Designing a nanobody against a Bacteroidota endonuclease

The starting design was a nanobody of 118 residues, set against a helix and neighbouring strands of an endonuclease from Bacteroidota. All structures and effects on binding described here were computed predictions, not measurements.

Target sequence: MDIFVYILFSIKDDDRFEFGFASDLETRIKAHNQGLSPLTKNFRPWKLFATKKVETRSQAAIMVKDLRRMKSKDGMVIYMLQNDFVVSKE

Starting nanobody, numbered sequentially along the chain: EVQLVESGGGLVQPGGSLRLSCTASGMIKHKNFEGWYRQAPGNQRELAATINPNRTIWYADSVKGRFTISRDKNTVYLQMNSLKPEDTAVYYCHLLRINRRIGFEEYWGQGTQVTVSS

Co-folded model of the target and the binder:
Amino acid sequence: MDIFVYILFSIKDDDRFEFGFASDLETRIKAHNQGLSPLTKNFRPWKLFATKKVETRSQAAIMVKDLRRMKSKDGMVIYMLQNDFVVSKE
Amino acid sequence: EVQLVESGGGLVQPGGSLRLSCTASGMIKHKNFEGWYRQAPGNQRELAATINPNRTIWYADSVKGRFTISRDKNTVYLQMNSLKPEDTAVYYCHLLRINRRIGFEEYWGQGTQVTVSS
Repeated sequence: MDIFVYILFSIKDDDRFEFGFASDLETRIKAHNQGLSPLTKNFRPWKLFATKKVETRSQAAIMVKDLRRMKSKDGMVIYMLQNDFVVSKE
Repeated sequence: EVQLVESGGGLVQPGGSLRLSCTASGMIKHKNFEGWYRQAPGNQRELAATINPNRTIWYADSVKGRFTISRDKNTVYLQMNSLKPEDTAVYYCHLLRINRRIGFEEYWGQGTQVTVSS
């Protein structure tokens, strides 16, 4: 089963990003946009920015931790470019 | 419509220099990341350098101090000095546009070959 690290951005506030991983991206994004997470509900709607397919949950967790430690939007974008994230066309 | 055209690749001896150019036709906004990826035979593509105009410049550790990225209005440059055989790859120009209303747009050039060999 494929595991995806994802980056979401807030339509409400474009300096806000959410990072996570999931096997079912559509369901995860839908949950955020339905307000099912206290951390994300106030900045809805969320749109997919980029994804990276990884082999293990451990790899996914490391990448999410790295993303959350970025100090700037530019740093986050550079990290995703370095790690061959697939940029969403939506 | 944005089209990216690369030039400046070629064959060079170790220690030599090349300057790559990438011209974007129709590009109007440049608050985005422009850069260069490279891919050696049998390897995954890697980001070599990228620039967000007037904000951030980034280099891979493998090229830092030898490569310089810069940009002019519609052209991004990669100056490659002290070239090594390990720099042999196809170099691809890359542009990422970030627009809240229409989303994210990614553009790639067709690639230019750089060969560093005796």

On the target's helix, the binder's Phe33 in CDR1 lay against Asp74, Val77 and Ile78. From CDR2, Asn52 and Thr56 hydrogen-bonded to Asp74, while Trp58 covered Ile78 and Gln82. The framework residues Tyr37 and Leu47 met the target's Leu81, and Arg45 formed a salt bridge with its Asp84. In CDR3, Leu96, Ile98 and Phe104 together covered the target's Phe9, Phe49 and Val87, and Arg100 paired with its Asp14. Every mutation below was made in the binder, on the running best.

With Thr56Glu + Trp58Tyr + Phe104Tyr, predicted binding got worse. The original side chains had engaged both the helix and the strands, but the mutant could not be placed on the target reliably. Its contacts therefore offered no explanation, and the starting design was retained.

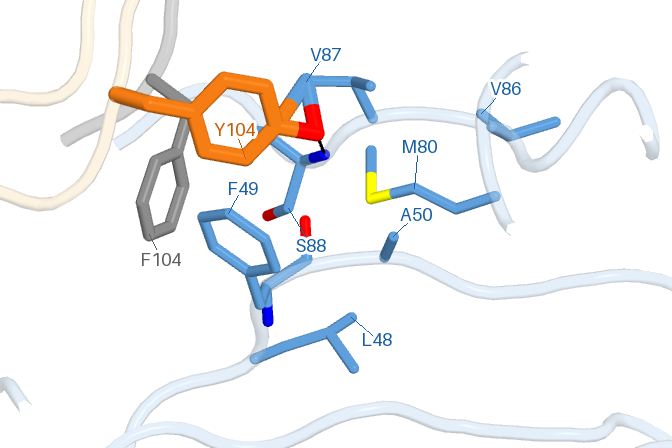
Phe104Tyr near the target's Phe49, Met80 and Val87, with the old side chain gray, the new one orange and target residues blue. Here and below, any dashes link polar atoms that lie close in one sampled model; some don't hold up in repeat predictions, and the text doesn't count them.

Asn52Ser was predicted to bind more tightly than the running best. Serine kept the hydrogen bond to the target's Asp74 and also nestled against that residue. Its shorter side chain probably let CDR2 meet the carboxylate at closer range. This mutant became the running best.

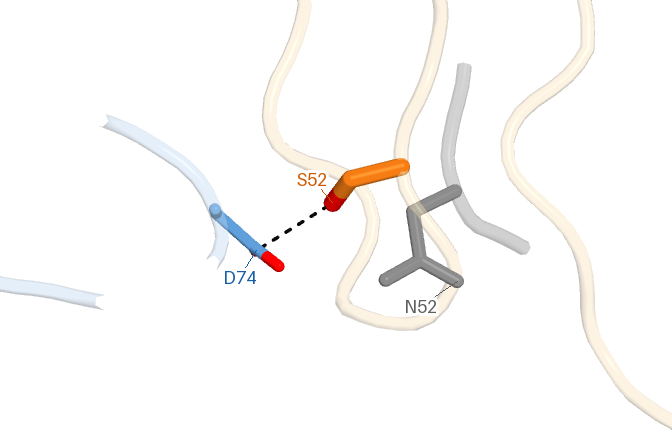
Asn52Ser beside the target's Asp74.

In this binder, Ile102Met did not appreciably alter predicted binding. Isoleucine in CDR3 had only grazed the target's Lys47 and Glu90, and methionine merely brushed Glu90. The binder's Phe33 regained contact with Ile78, but the methionine itself found little to bury against. The mutation was not kept.

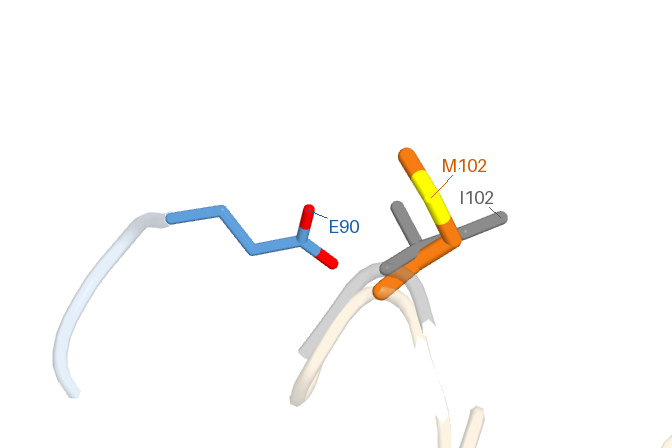
Ile102Met near the target's Glu90.

The mutant bearing Ile102Met + Gly103Arg was expected to engage the target more tightly than the running best. Methionine now lay against the target's Phe9, Asp14, Phe17 and Phe49. Where glycine had made almost no contact, arginine hydrogen-bonded to the backbone of Leu48 and ran along Ser88, Lys89 and Glu90, despite the nearby positive charge of Lys47. Elsewhere, the binder's Asn54 took hold of Asp74 as Thr56 let go, and Tyr37 lost its bond to Leu81. Since methionine alone had done little, the arginine probably reshaped CDR3 and steered it into the aromatic patch. Both mutations were carried forward.

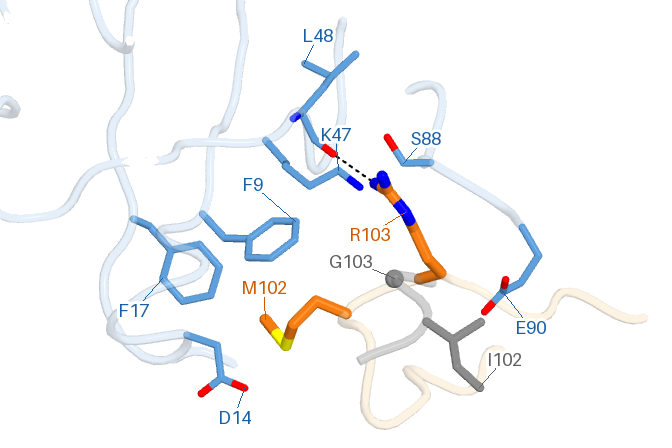
Gly103Arg and Ile102Met among the target's Phe9, Asp14, Phe17, Lys47, Leu48 and Glu90.

With Thr56Glu + Trp58Gly + Phe104Thr, predicted binding improved. Position 56 exchanged contact with Ile78 for a hydrogen bond to the target's Ser72, although the glutamate sat close to the like-charged Asp74. Glycine gave up nearly all of tryptophan's cover of Ile78 and Gln82. Threonine kept Phe49 and Val87 but lost Met80 and Ser88. Meanwhile the binder's Tyr59 and Arg101 gained backbone hydrogen bonds to Gln82 and Asp14, respectively, Ile98 reached Val77, and Arg103 withdrew from Lys47 and Leu48. Removing two bulky rings may have let the loops settle better, though no single mutation could be credited. All three entered the running best.

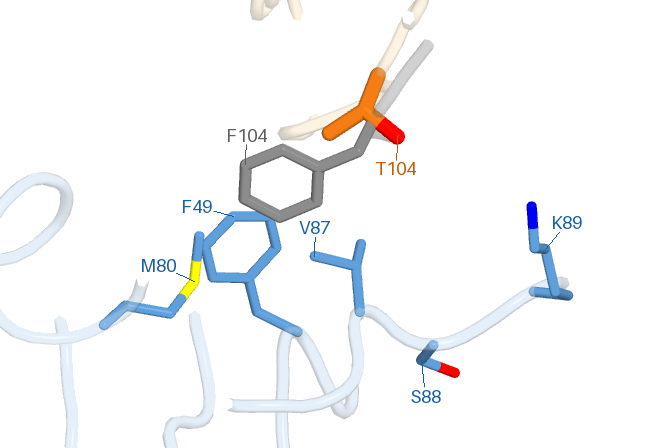
Phe104Thr beside the target's Phe49, Met80, Val87 and Ser88.

Ser52Gly + Glu56Arg + Leu96Met was predicted to hold more loosely than the running best. Glycine had no hydroxyl to offer the target's Asp74. Arginine traded the Ser72 bond for one to the backbone of Met70 and lay along Asp74, Gly75 and Ile78, while methionine in CDR3 touched Leu81 as leucine had. The lost bonds to Asp74 and Ser72 were plausible costs, and the mutant was discarded.

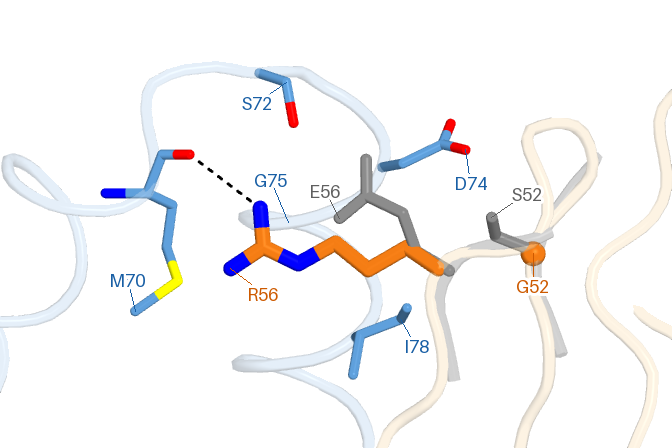
Glu56Arg and Ser52Gly near the target's Met70, Ser72, Asp74, Gly75 and Ile78.

In the same background, Glu56Lys + Thr104Tyr reduced predicted binding. Lysine rested on the target's Gly75 and Ile78 without bonding to Ser72, and tyrosine reached only Phe49 and Val87, which threonine already touched. A positive charge near Asp74 might have seemed attractive, but neither arginine nor lysine had formed a salt bridge with it. Their companion mutations left the blame uncertain.

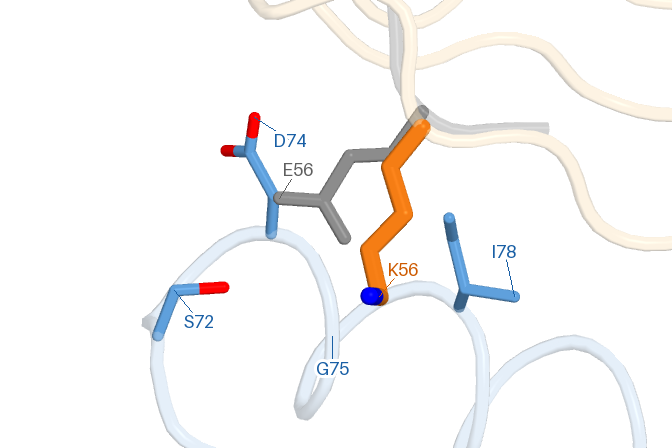
Glu56Lys near the target's Ser72, Asp74, Gly75 and Ile78.

The binder bearing Phe33Val + Arg101Lys was expected to engage the target less tightly than the running best. Phenylalanine had spanned Asp74, Val77 and Ile78 on the helix, whereas valine reached only Val77. Lysine preserved the backbone bond to Asp14, so the loss of the broad aromatic ring was the likelier cause.

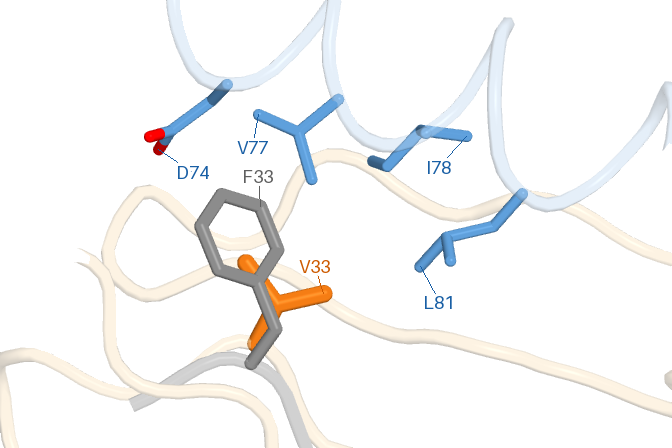
Phe33Val facing the target's Asp74, Val77, Ile78 and Leu81.

With Asn54Arg, predicted binding stayed about where it was. This CDR2 position lost its side-chain hydrogen bond to the target's Asp74, but still leaned on that residue and bonded to it through the backbone. The side-chain bond thus appeared dispensable. The running best was unchanged.

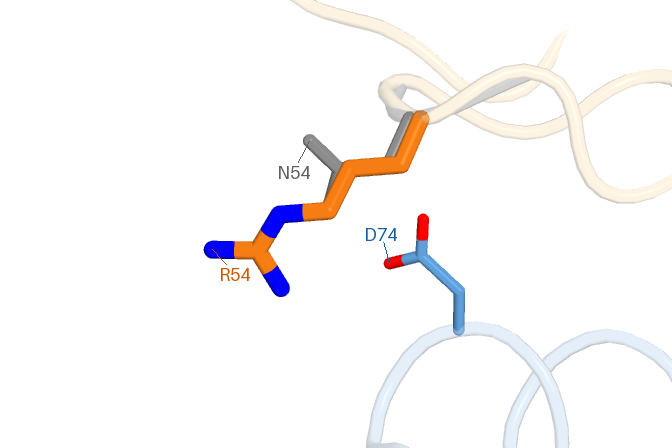
Asn54Arg beside the target's Asp74.

Ser52Asn + Tyr59Phe was predicted to bind far more loosely than the running best. Phenylalanine kept the backbone bond to the target's Gln82. Asparagine still hydrogen-bonded to Asp74 but no longer fitted snugly against it, and the binder's Asn54 lost its hold on Asp74 entirely. Together with the earlier gain from Asn52Ser, this suggested that the larger side chain held the loop away from the helix.

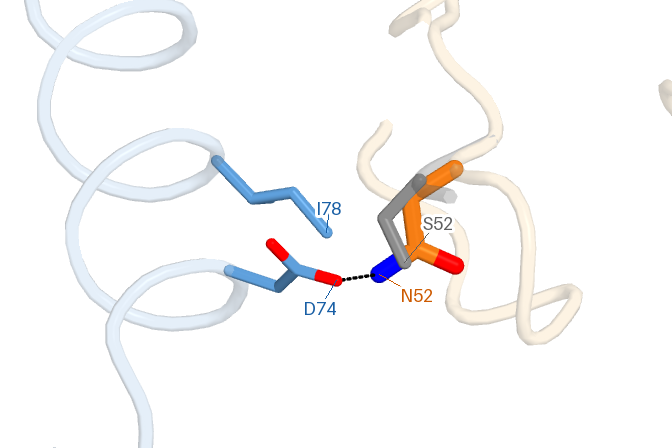
Ser52Asn near the target's Asp74 and Ile78.

In this binder, Ile98Thr weakened predicted binding. Isoleucine in CDR3 had rested on the target's Val77, while threonine made no lasting contact. The shorter, more polar side chain presumably left that hydrophobic surface poorly covered, and isoleucine was retained.

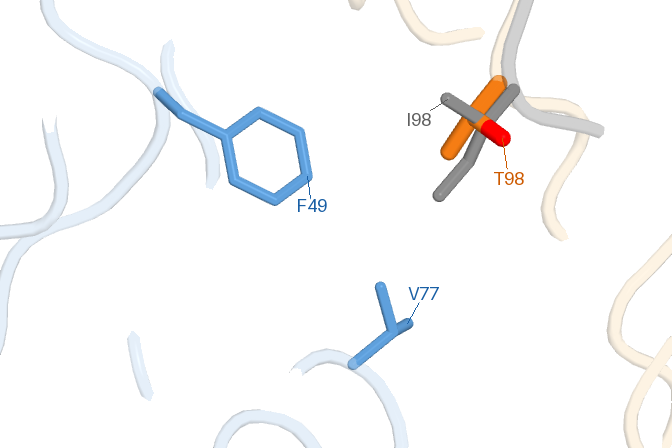
Ile98Thr near the target's Phe49 and Val77.

The mutant bearing Arg101Leu was expected to engage the target about as tightly as the running best. Leucine kept the backbone bond to Asp14 and added nonpolar contact with Phe9 and Ile11. The contacts did not explain why this brought no gain, and the mutation was not adopted.

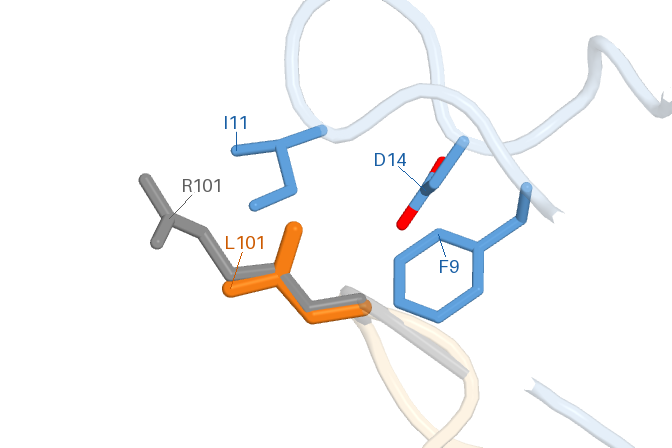
Arg101Leu beside the target's Phe9, Ile11 and Asp14.

With Ile57Thr, predicted binding was essentially unchanged. Both side chains only skimmed the target's Ile78, so this CDR2 position probably lay too far to the edge for its polarity to matter. Isoleucine stayed.

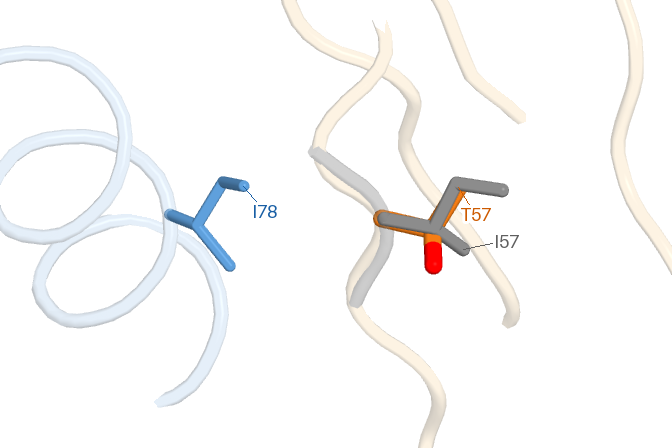
Ile57Thr near the target's Ile78.

Asn54Ser was likewise indistinguishable from the running best in the prediction. Serine retained both backbone and side-chain hydrogen bonds to the target's Asp74, although it and the binder's Glu56 no longer pressed against that residue. Position 54 had now tolerated both a longer and a shorter polar side chain. Asparagine remained in place.

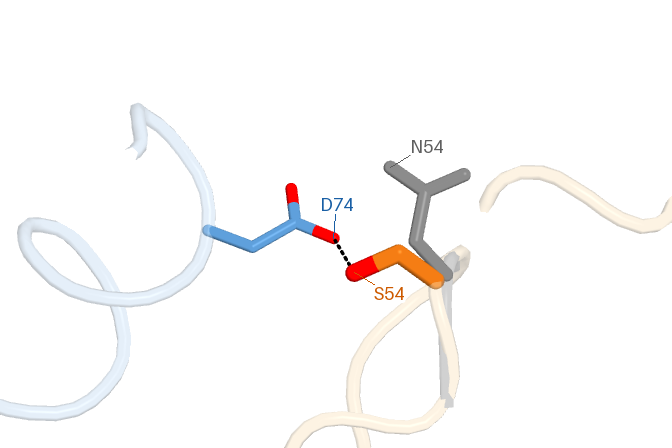
Asn54Ser beside the target's Asp74.

In the running best, Leu96Glu + Arg100Ile greatly reduced predicted binding. Glutamate all but lost leucine's contact with the target's Leu81. Arg100 had by this stage only grazed Asp14, but isoleucine moved onto Phe9, Phe17 and Phe49, and the binder's Met102 lost Phe9 and Phe17. Arg101 exchanged its backbone bond to Asp14 for a salt bridge, and Ile98 gained Phe49. These new contacts apparently could not repay a rearranged CDR3 and a charge placed beside a hydrophobic residue.

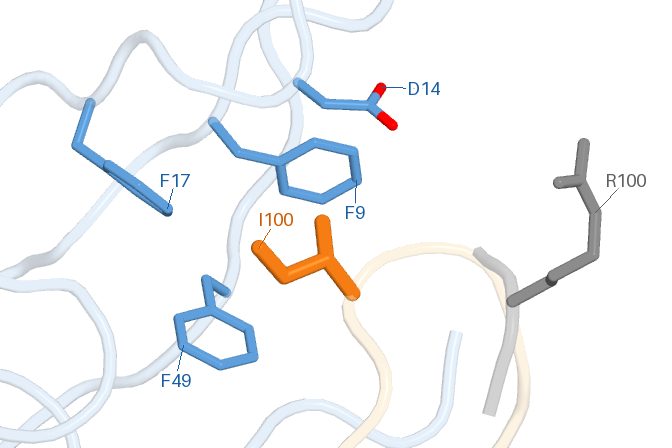
Arg100Ile near the target's Phe9, Asp14, Phe17 and Phe49, with the old binder laid onto the new pose.

The binder bearing Leu96Thr + Arg101Ala + Arg103Ser was expected to engage the target less tightly than the running best. Threonine scarcely reached the target's Leu81, while alanine kept the backbone bond to Asp14. Neither the old nor the new residue at 103 held a persistent contact in this background. Poorer cover of Leu81 was the most visible loss, although an effect on loop shape remained possible.

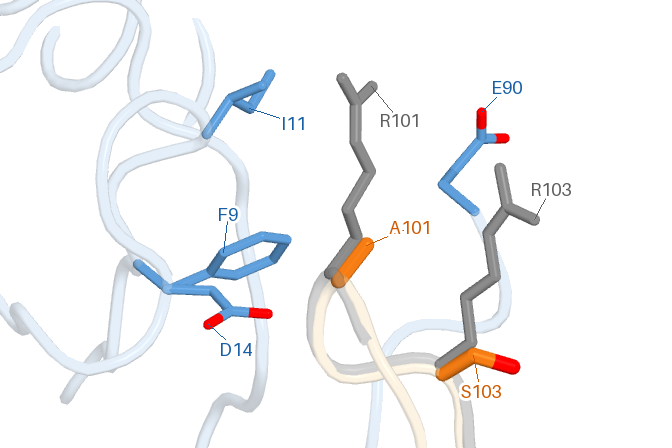
Arg101Ala and Arg103Ser near the target's Phe9, Ile11, Asp14 and Glu90.

With Pro53Ser + Arg101Gly, predicted binding held roughly steady. Serine gave up proline's faint contact with the target's Asp74, and the binder's Asn54 lost its backbone bond there. Even glycine preserved the bond from position 101 to Asp14, as befitted an interaction needing no side chain. Neither mutation was kept.

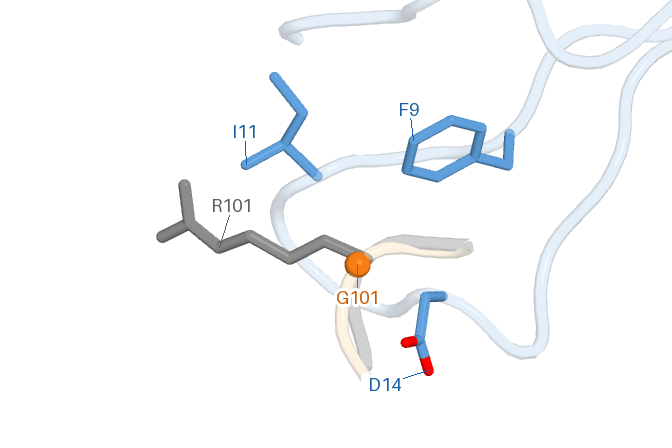
Arg101Gly near the target's Phe9, Ile11 and Asp14.

Ile28Lys + Ile57Thr + Arg101Leu was predicted to bind much as the running best did. Position 28 in CDR1 stayed clear of the target, and position 57 still only skimmed Ile78. Leucine kept the backbone bond and lay against Phe9, Ile11 and Asp14, again without evident benefit. The running best stood.

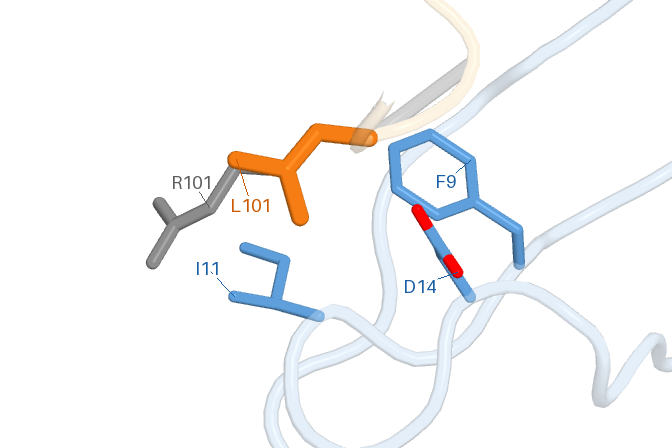
Arg101Leu against the target's Phe9, Ile11 and Asp14.

The best design overall therefore carried Asn52Ser + Thr56Glu + Trp58Gly + Ile102Met + Gly103Arg + Phe104Thr. It was predicted to bind far better than the starting design, with a confidently modelled interface.

Final sequence: EVQLVESGGGLVQPGGSLRLSCTASGMIKHKNFEGWYRQAPGNQRELAATISPNREIGYADSVKGRFTISRDKNTVYLQMNSLKPEDTAVYYCHLLRINRRMRTEEYWGQGTQVTVSS

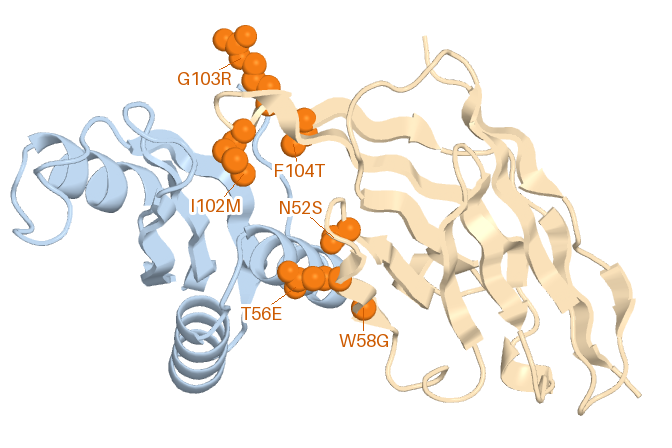
The whole final complex, with the target pale blue, the binder pale orange and the side chains that differ from the start as orange spheres.

For this target, the predictions favored hydrophobic cover of the helix: an aromatic ring at binder position 33 over Val77 and Ile78, isoleucine at 98 on Val77, and leucines at 47 and 96 on Leu81. The target's Asp74 was best met by a small hydrogen-bonding serine at 52, supported by a polar residue at 54. The aromatic patch of Phe9, Phe17 and Phe49 suited methionine at 102, introduced with arginine at 103. Glutamate at 56 bonding to Ser72, glycine at 58 and threonine at 104 against Phe49 and Val87 were favored as a set. Positions 59 and 101 bonded through their backbones, and 28, 53, 57 and 101 tolerated substitution.

The predictions argued against asparagine at 52 and threonine at 98. With less certainty, because these mutations came in groups, they also disfavored glycine at 52, a small residue at 33, a polar or charged one at 96, a positive one at 56, tyrosine at 104, and a hydrophobic residue at 100 competing with Met102 for the aromatic patch.